A binder for this site on a NIPSNAP family protein from Leisingera faces a surface crowded with charge. Arginines lie among aspartates and a glutamate, mostly on helices and loops, so a side chain that complements one neighbor may repel the next. The binder here is a nanobody, numbered sequentially along its chain rather than by an antibody scheme.

Target sequence: MLYDLRTYRCRPGTMRRQLDFYAEQGFDAQRRHLGEPLFYGSVETGDVNSYVHLWQYRDAADRQTRRAALYKDPDWLEYRTRGAAFGYQTEQHNTLLRPAAFWTPPHQD

Starting nanobody: QVQLVESGGGLVQAGGSLRLSCAASGFISSGATMAWYRQAPGKEREWVAAIYGGDGKKKYADSVKGRFTISRDNAKNTVYLQMNSLKPEDTAVYYCYVAGRLSYWGQGTQVTVSA

This is the structural model for those sequences.
Amino acid sequence: MLYDLRTYRCRPGTMRRQLDFYAEQGFDAQRRHLGEPLFYGSVETGDVNSYVHLWQYRDAADRQTRRAALYKDPDWLEYRTRGAAFGYQTEQHNTLLRPAAFWTPPHQD
Amino acid sequence: QVQLVESGGGLVQAGGSLRLSCAASGFISSGATMAWYRQAPGKEREWVAAIYGGDGKKKYADSVKGRFTISRDNAKNTVYLQMNSLKPEDTAVYYCYVAGRLSYWGQGTQVTVSA
Repeated sequence: MLYDLRTYRCRPGTMRRQLDFYAEQGFDAQRRHLGEPLFYGSVETGDVNSYVHLWQYRDAADRQTRRAALYKDPDWLEYRTRGAAFGYQTEQHNTLLRPAAFWTPPHQD
Repeated sequence: QVQLVESGGGLVQAGGSLRLSCAASGFISSGATMAWYRQAPGKEREWVAAIYGGDGKKKYADSVKGRFTISRDNAKNTVYLQMNSLKPEDTAVYYCYVAGRLSYWGQGTQVTVSA
């Protein structure tokens, strides 16, 4: 299993607008290719103008294939274009993770 | 391990209807997203319809909106695609897809729509 932990930062005061925009125009397009995210939420303490989302894949080839399909989706392309024009996000960071050998994720399949 | 088996494809005249089925032969979480893709000769595989596991919402590509209906029977681990008002441009191999912790593809079923 391969996990992709993503942290997106927003200009102060814009995170709710970004999350509302994503919920309306990005979420369905993303999840129909990537599946349901394991977590999607805002940072409660610390860097409070950030939100975090976690995705799972079989491996790097699966991640590449699903993401390639996503980037050909007209709804996703429109979401990205409009998102760039709004400019709410200031930084994106991701970390690819492998699960520890002792750890089994909560059952989902 | 999960295997997906599509059925219901065939040859139909323009304006006709077909119903595709995709039966899963293993455990599929009720939270998994199920979808249909299609691939016409010489073209890339494209998304057609999805039913989301998280909230049961349904979405369609613009090219099929109003003509195709996706539905799901969780008790039978089966997803359906009702295709009405078929057009020659709907001719393709149709693939069932499940997006969960693991991703699964079916073998595909041919749909041919003659003028």

All structures and binding outcomes here are computed, not measured. Each design makes substitutions in the template, the best nanobody so far, which stays in place unless a design beats it.

## Design 1

With S to R at position 103, the predicted bond with the target is much weaker than in the template. In CDR3, S103 hydrogen bonds to the target's D62 and, through backbone, to R58. The variant has no reliable pose. Arginine could in principle pair with D62, but may be too long and too positive beside R58.

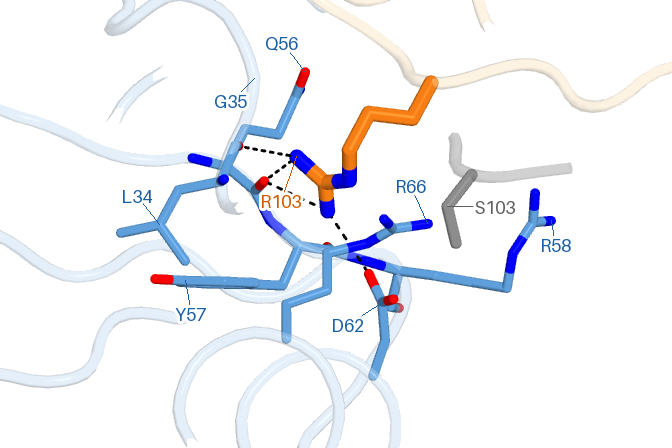
S to R at position 103 near target R58, D62 and R66, with the old side chain gray, the new one orange and target residues blue. The close-ups each come from a single predicted structure, whose polar contacts are dashed; the discussion ignores those that don't recur across predictions.

## Design 2

Y to W at position 52 seems, by prediction, very unfavorable to binding. This CDR2 tyrosine lies against target D28, R31 and R32, hydrogen bonding to R32 and the D28 backbone. Tryptophan is bulkier and lacks the hydroxyl, which may explain why the variant finds no clear placement.

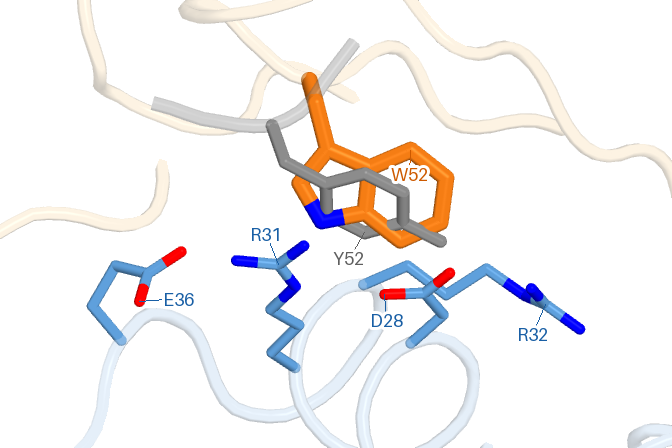
Y to W at position 52, with target D28, R31, R32 and E36.

## Design 3

If G to R at position 31, G to Y at 54 and D to S at 55 were made, binding would be expected to suffer badly. In the template, G31 grazes target E36, the G54 backbone hydrogen bonds to it, and D55 forms a salt bridge with target R31. Serine cannot keep that charge pair, but with three changes and no dependable pose, the cause stays open.

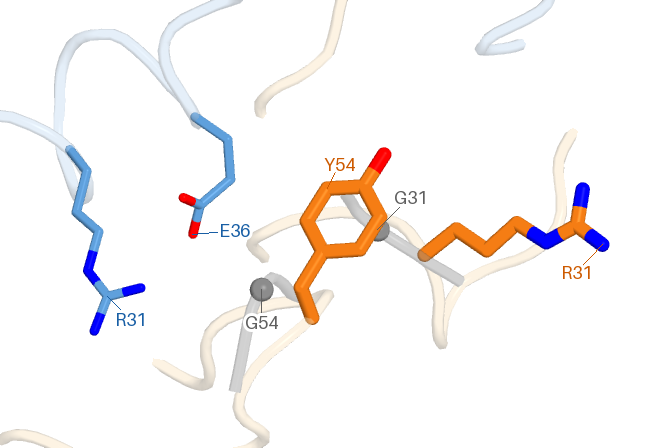
G to R at position 31 and G to Y at 54, overlaid on the template's pose near target R31 and E36.

## Design 4

The variant with S to Q at position 29, G to M at 31 and D to E at 55 is predicted to bind far less tightly. The nanobody's S29 only brushes target Q108 and D109. Glutamate keeps the charge of D55 with a longer reach, but the pose is uncertain, and its effect cannot be separated from those of the enlarged CDR1 residues.

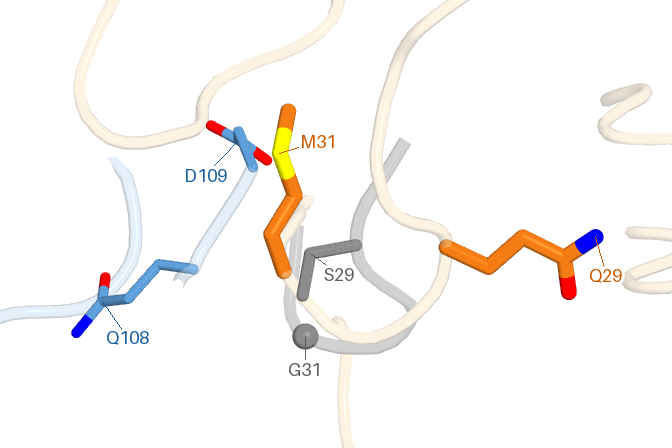
S to Q at position 29 and G to M at 31, overlaid on the template's pose near target Q108 and D109.

## Design 5

With A to E at position 50, K to Y at 57 and L to I at 102, modelled recognition of the target is much poorer. The template's A50 sits at the edge of target R32, K57 pairs with D28, and L102 rests on M1 and R58. No convincing complex forms. Losing the lysine's salt bridge is one possible cause.

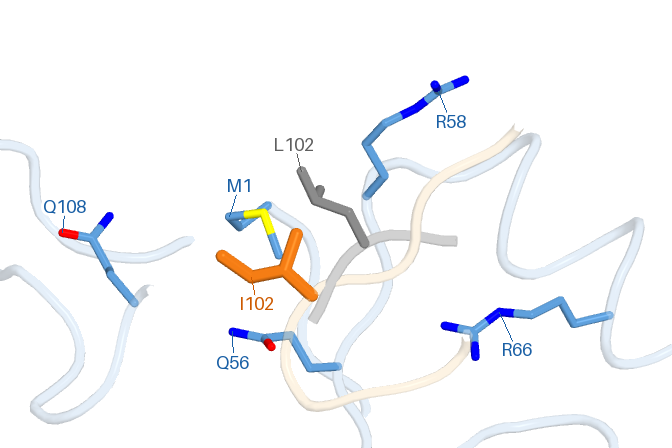
L to I at position 102, with target M1, Q56 and R58.

## Design 6

With Y to N at position 97, the computed bond with the target is weaker. Y97, at the base of CDR3, hydrogen bonds to the backbone of target H33. Asparagine is also polar but probably too short to reach, and the variant's placement is unresolved.

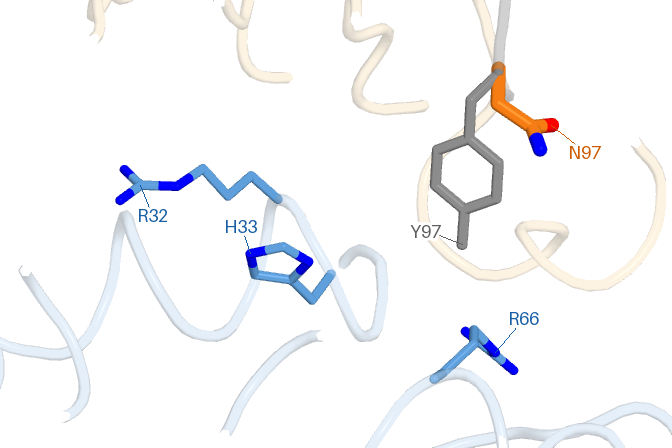
Y to N at position 97, with target R32, H33 and R66.

## Design 7

Together, S to I at position 29, G to R at 54 and S to N at 103 appear unfavorable to predicted binding. All three enlarge small residues, and the template's hydrogen bonds from position 54 to target E36 and from 103 to R58 and D62 may be disturbed. Without a trustworthy pose, none can be singled out.

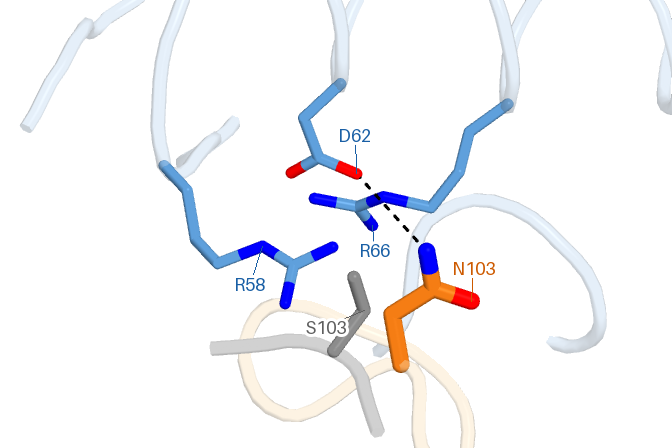
S to N at position 103, with target R58, D62 and R66.

## Design 8

If A to G at position 50 were made, binding would probably be severely compromised, with the model settling on no pose. The slight contact between A50 and target R32 hardly explains this. Glycine may loosen the strand leading into CDR2.

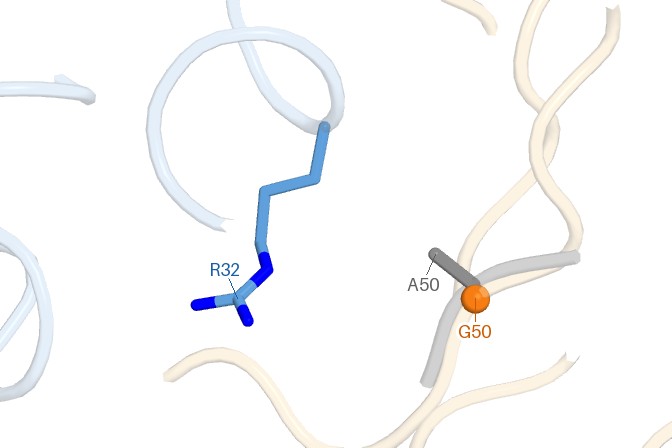
A to G at position 50, beside target R32.

## Design 9

The variant with G to Y at position 31, T to V at 33 and G to Y at 54 is predicted to bind more tightly, and becomes the template. Y31 now reaches target H107. V33 settles against target G35 and E36, where threonine made only glancing contact.

Y54 keeps the backbone hydrogen bond to target E36, packs against that residue and adds a hydrogen bond to the P37 backbone. The nanobody's G53 also gains a backbone bond to E36. Uncharged side chains seem to cover this loop well, though the credit is shared. Y54 also appeared in design 3, so its companions matter.

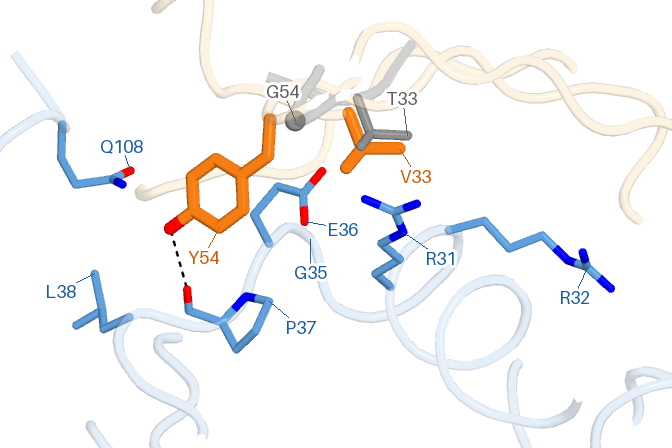
T to V at position 33 and G to Y at 54, with target G35, E36 and P37.

## Design 10

With A to S at position 99, R to H at 101 and S to P at 103, predicted recognition is far poorer and the pose is indeterminate. The template's R101 lies along target M1, Q56, P105 and Q108. Proline removes both the hydroxyl and the backbone NH at 103, threatening the bonds to target D62 and R58, although all three CDR3 changes could contribute.

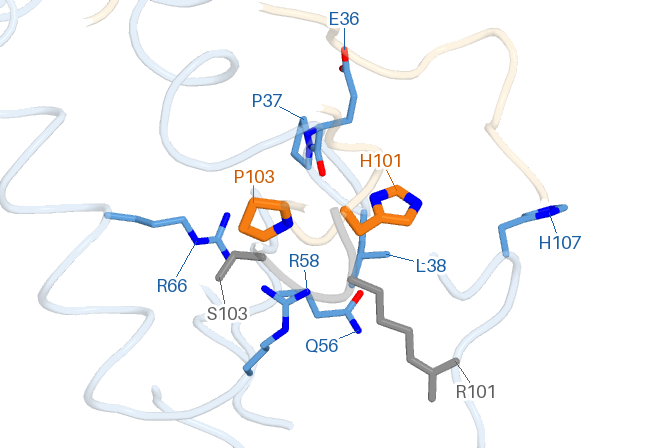
R to H at position 101 and S to P at 103, with target Q56, R58 and R66.

## Design 11

With K to I at position 58, R to H at 101 and L to F at 102, the modelled bond is much weaker. The nanobody's K58 has no lasting target contact, while L102 leans on target R58. No credible pose emerges. H101 is shared with design 10, which raises suspicion without isolating it.

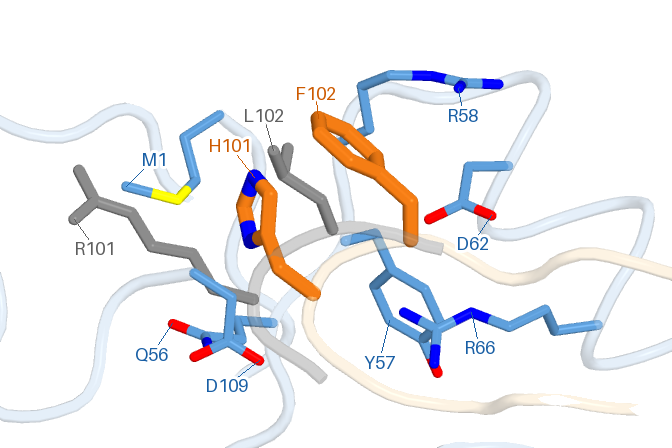
R to H at position 101 and L to F at 102, with target M1, Q56 and R58.

## Design 12

D to T at position 55 seems highly unfavorable to computed binding, leaving no well-defined complex. D55 pairs with target R31 while lying near the like-charged E36. Threonine removes both attraction and repulsion, and the result suggests that the attraction matters more.

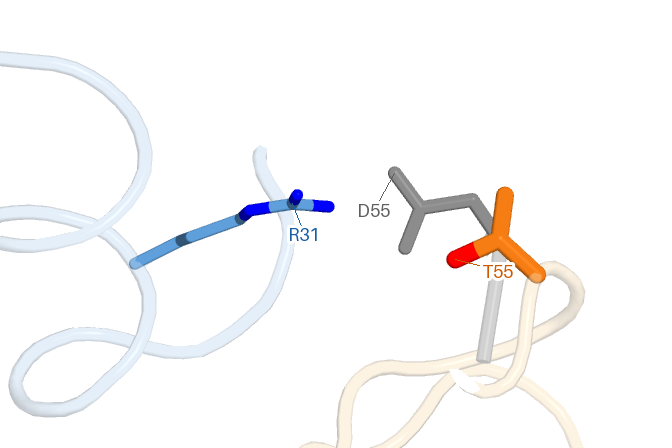
D to T at position 55, overlaid on the template's pose beside target R31.

## Design 13

If Y to K at position 31, V to D at 33 and Y to R at 54 were made, binding would be expected to fall sharply. Charges replace the side chains covering target H107, G35 and E36. D33 could repel E36, but the variant cannot be placed reliably enough to tell.

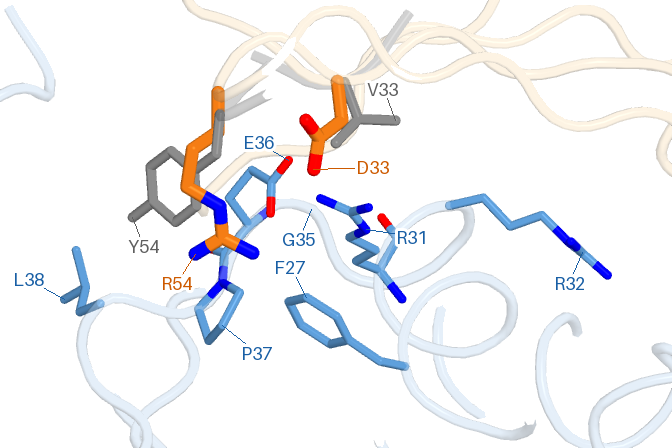
V to D at position 33 and Y to R at 54, overlaid on the template's pose near target G35, E36 and P37.

## Design 14

The variant with A to S at position 99 is predicted to bind far less tightly, and lacks a convincing pose. A99 only skims target H33, L34, G35 and R66, so contacts explain little. A hydroxyl may be costly here if it is buried without a partner.

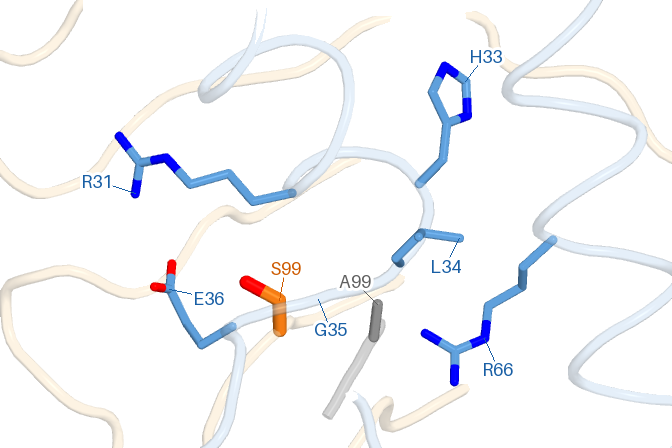
A to S at position 99, with target H33, L34, G35 and R66.

## Design 15

With D to Q at position 55, modelled recognition is much poorer, with no settled pose. Glutamine can hydrogen bond but cannot form a salt bridge with target R31. As with threonine, charge seems to be what is missing, though the glutamate in design 4 did not guarantee a good outcome.

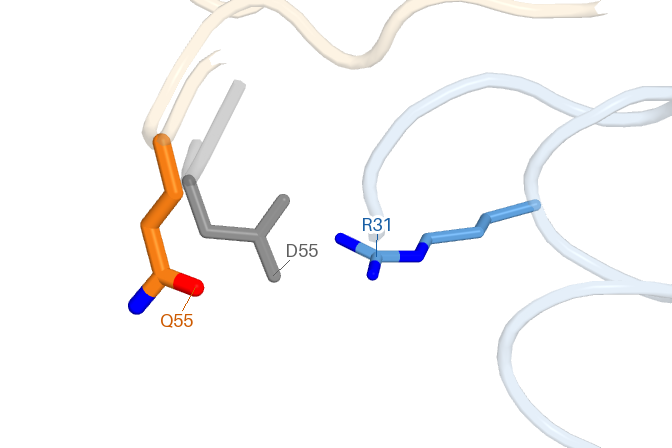
D to Q at position 55, overlaid on the template's pose beside target R31.

## Design 16

With L to F at position 102, the predicted bond is much stronger, and this design becomes the template. Leucine was touching only target R58, whereas phenylalanine spans M1 and R58. The nanobody's W47 also gains contact with target H33. A flat ring plausibly suits both methionine and the face of an arginine. Design 11 contained this same substitution, so a poor combination can hide a useful change.

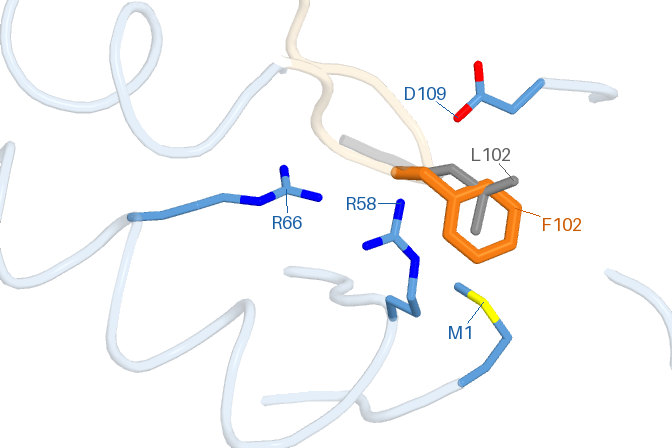
L to F at position 102, with target M1 and R58.

## Design 17

R to H at position 101 seems strongly unfavorable to predicted binding. Histidine keeps arginine's contacts with target M1, Q56 and P105 and its backbone bond to D109. It even adds packing on Q108 and D109 and a hydrogen bond to Q56. Elsewhere, however, the nanobody's K59 loses its salt bridge with target D28. The local contacts do not explain the loss, which may reflect a shift across the interface.

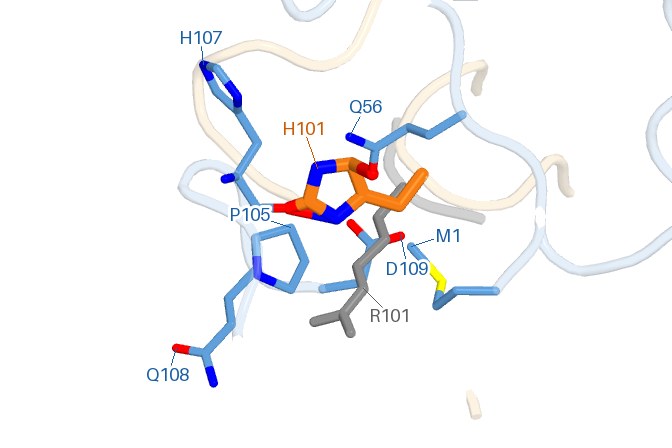
R to H at position 101, with target M1, Q56, P105, Q108 and D109.

## Design 18

If Y to R at position 52, G to D at 100 and F to Y at 102 were made, binding would probably be greatly compromised. The prediction gives no firm pose. R52 would put positive charge beside target R31 and R32, a plausible penalty. Changes to G100, whose backbone bonds to target R66, and to the ring at 102 may also contribute.

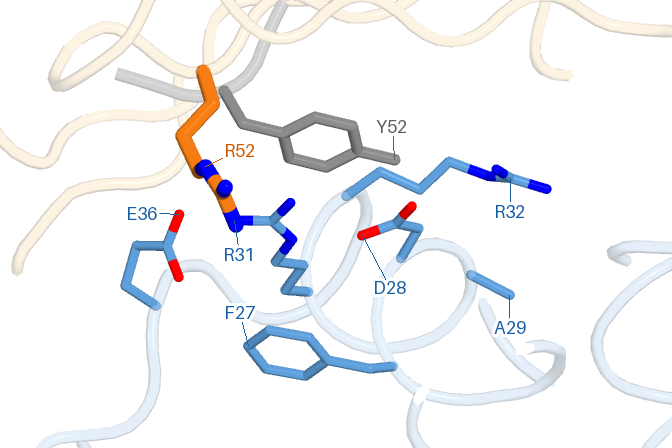
Y to R at position 52, overlaid on the template's pose near target D28, R31 and R32.

## Design 19

The variant with G to M at position 100 is predicted to bind more tightly, and is carried forward. Both residues make the same backbone hydrogen bond to target R66, so the contacts leave the gain unexplained. Replacing glycine may steady CDR3.

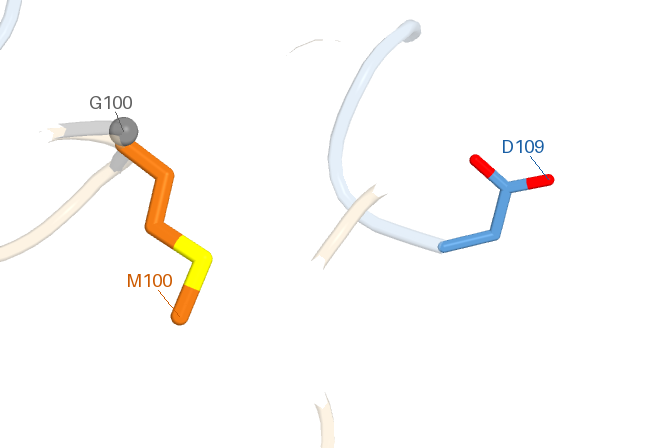
G to M at position 100, with target D109.

## What this target wants

Design 19 is the best overall, predicted to bind far better than the start and with a confidently modelled interface. It carries Y31, V33, Y54, M100 and F102.

Final nanobody: QVQLVESGGGLVQAGGSLRLSCAASGFISSYAVMAWYRQAPGKEREWVAAIYGYDGKKKYADSVKGRFTISRDNAKNTVYLQMNSLKPEDTAVYYCYVAMRFSYWGQGTQVTVSA

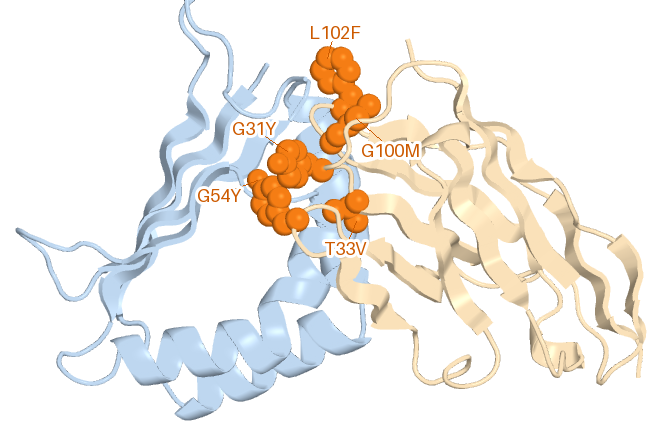
The final complex, with the target pale blue, the nanobody pale orange and side chains that differ from the start as orange spheres.

The predictions favor a CDR2 that matches the target's charges: D55 for target R31, and K57 and K59 for target D28, with Y52 lying across that helix. The nanobody's framework W47 and Y37, together with Y97, hold the target's R32 and H33 region, while its E44 pairs with target K72.

Over the target's G35 to P37 loop, they favor uncharged V33 and Y54, introduced together with Y31. In CDR3 they favor M100, whose backbone bonds to target R66, R101 against M1 and Q56, an aromatic F102 over M1 and R58, and a small S103 bonding to D62.

They disfavor neutralizing the nanobody's D55, replacing Y52 with tryptophan, shortening Y97, placing histidine at 101 or arginine at 103, and loading positions 31, 33 and 54 with charges. A50 and A99 also look best left alone, since even tiny changes at these light contacts carry large predicted costs.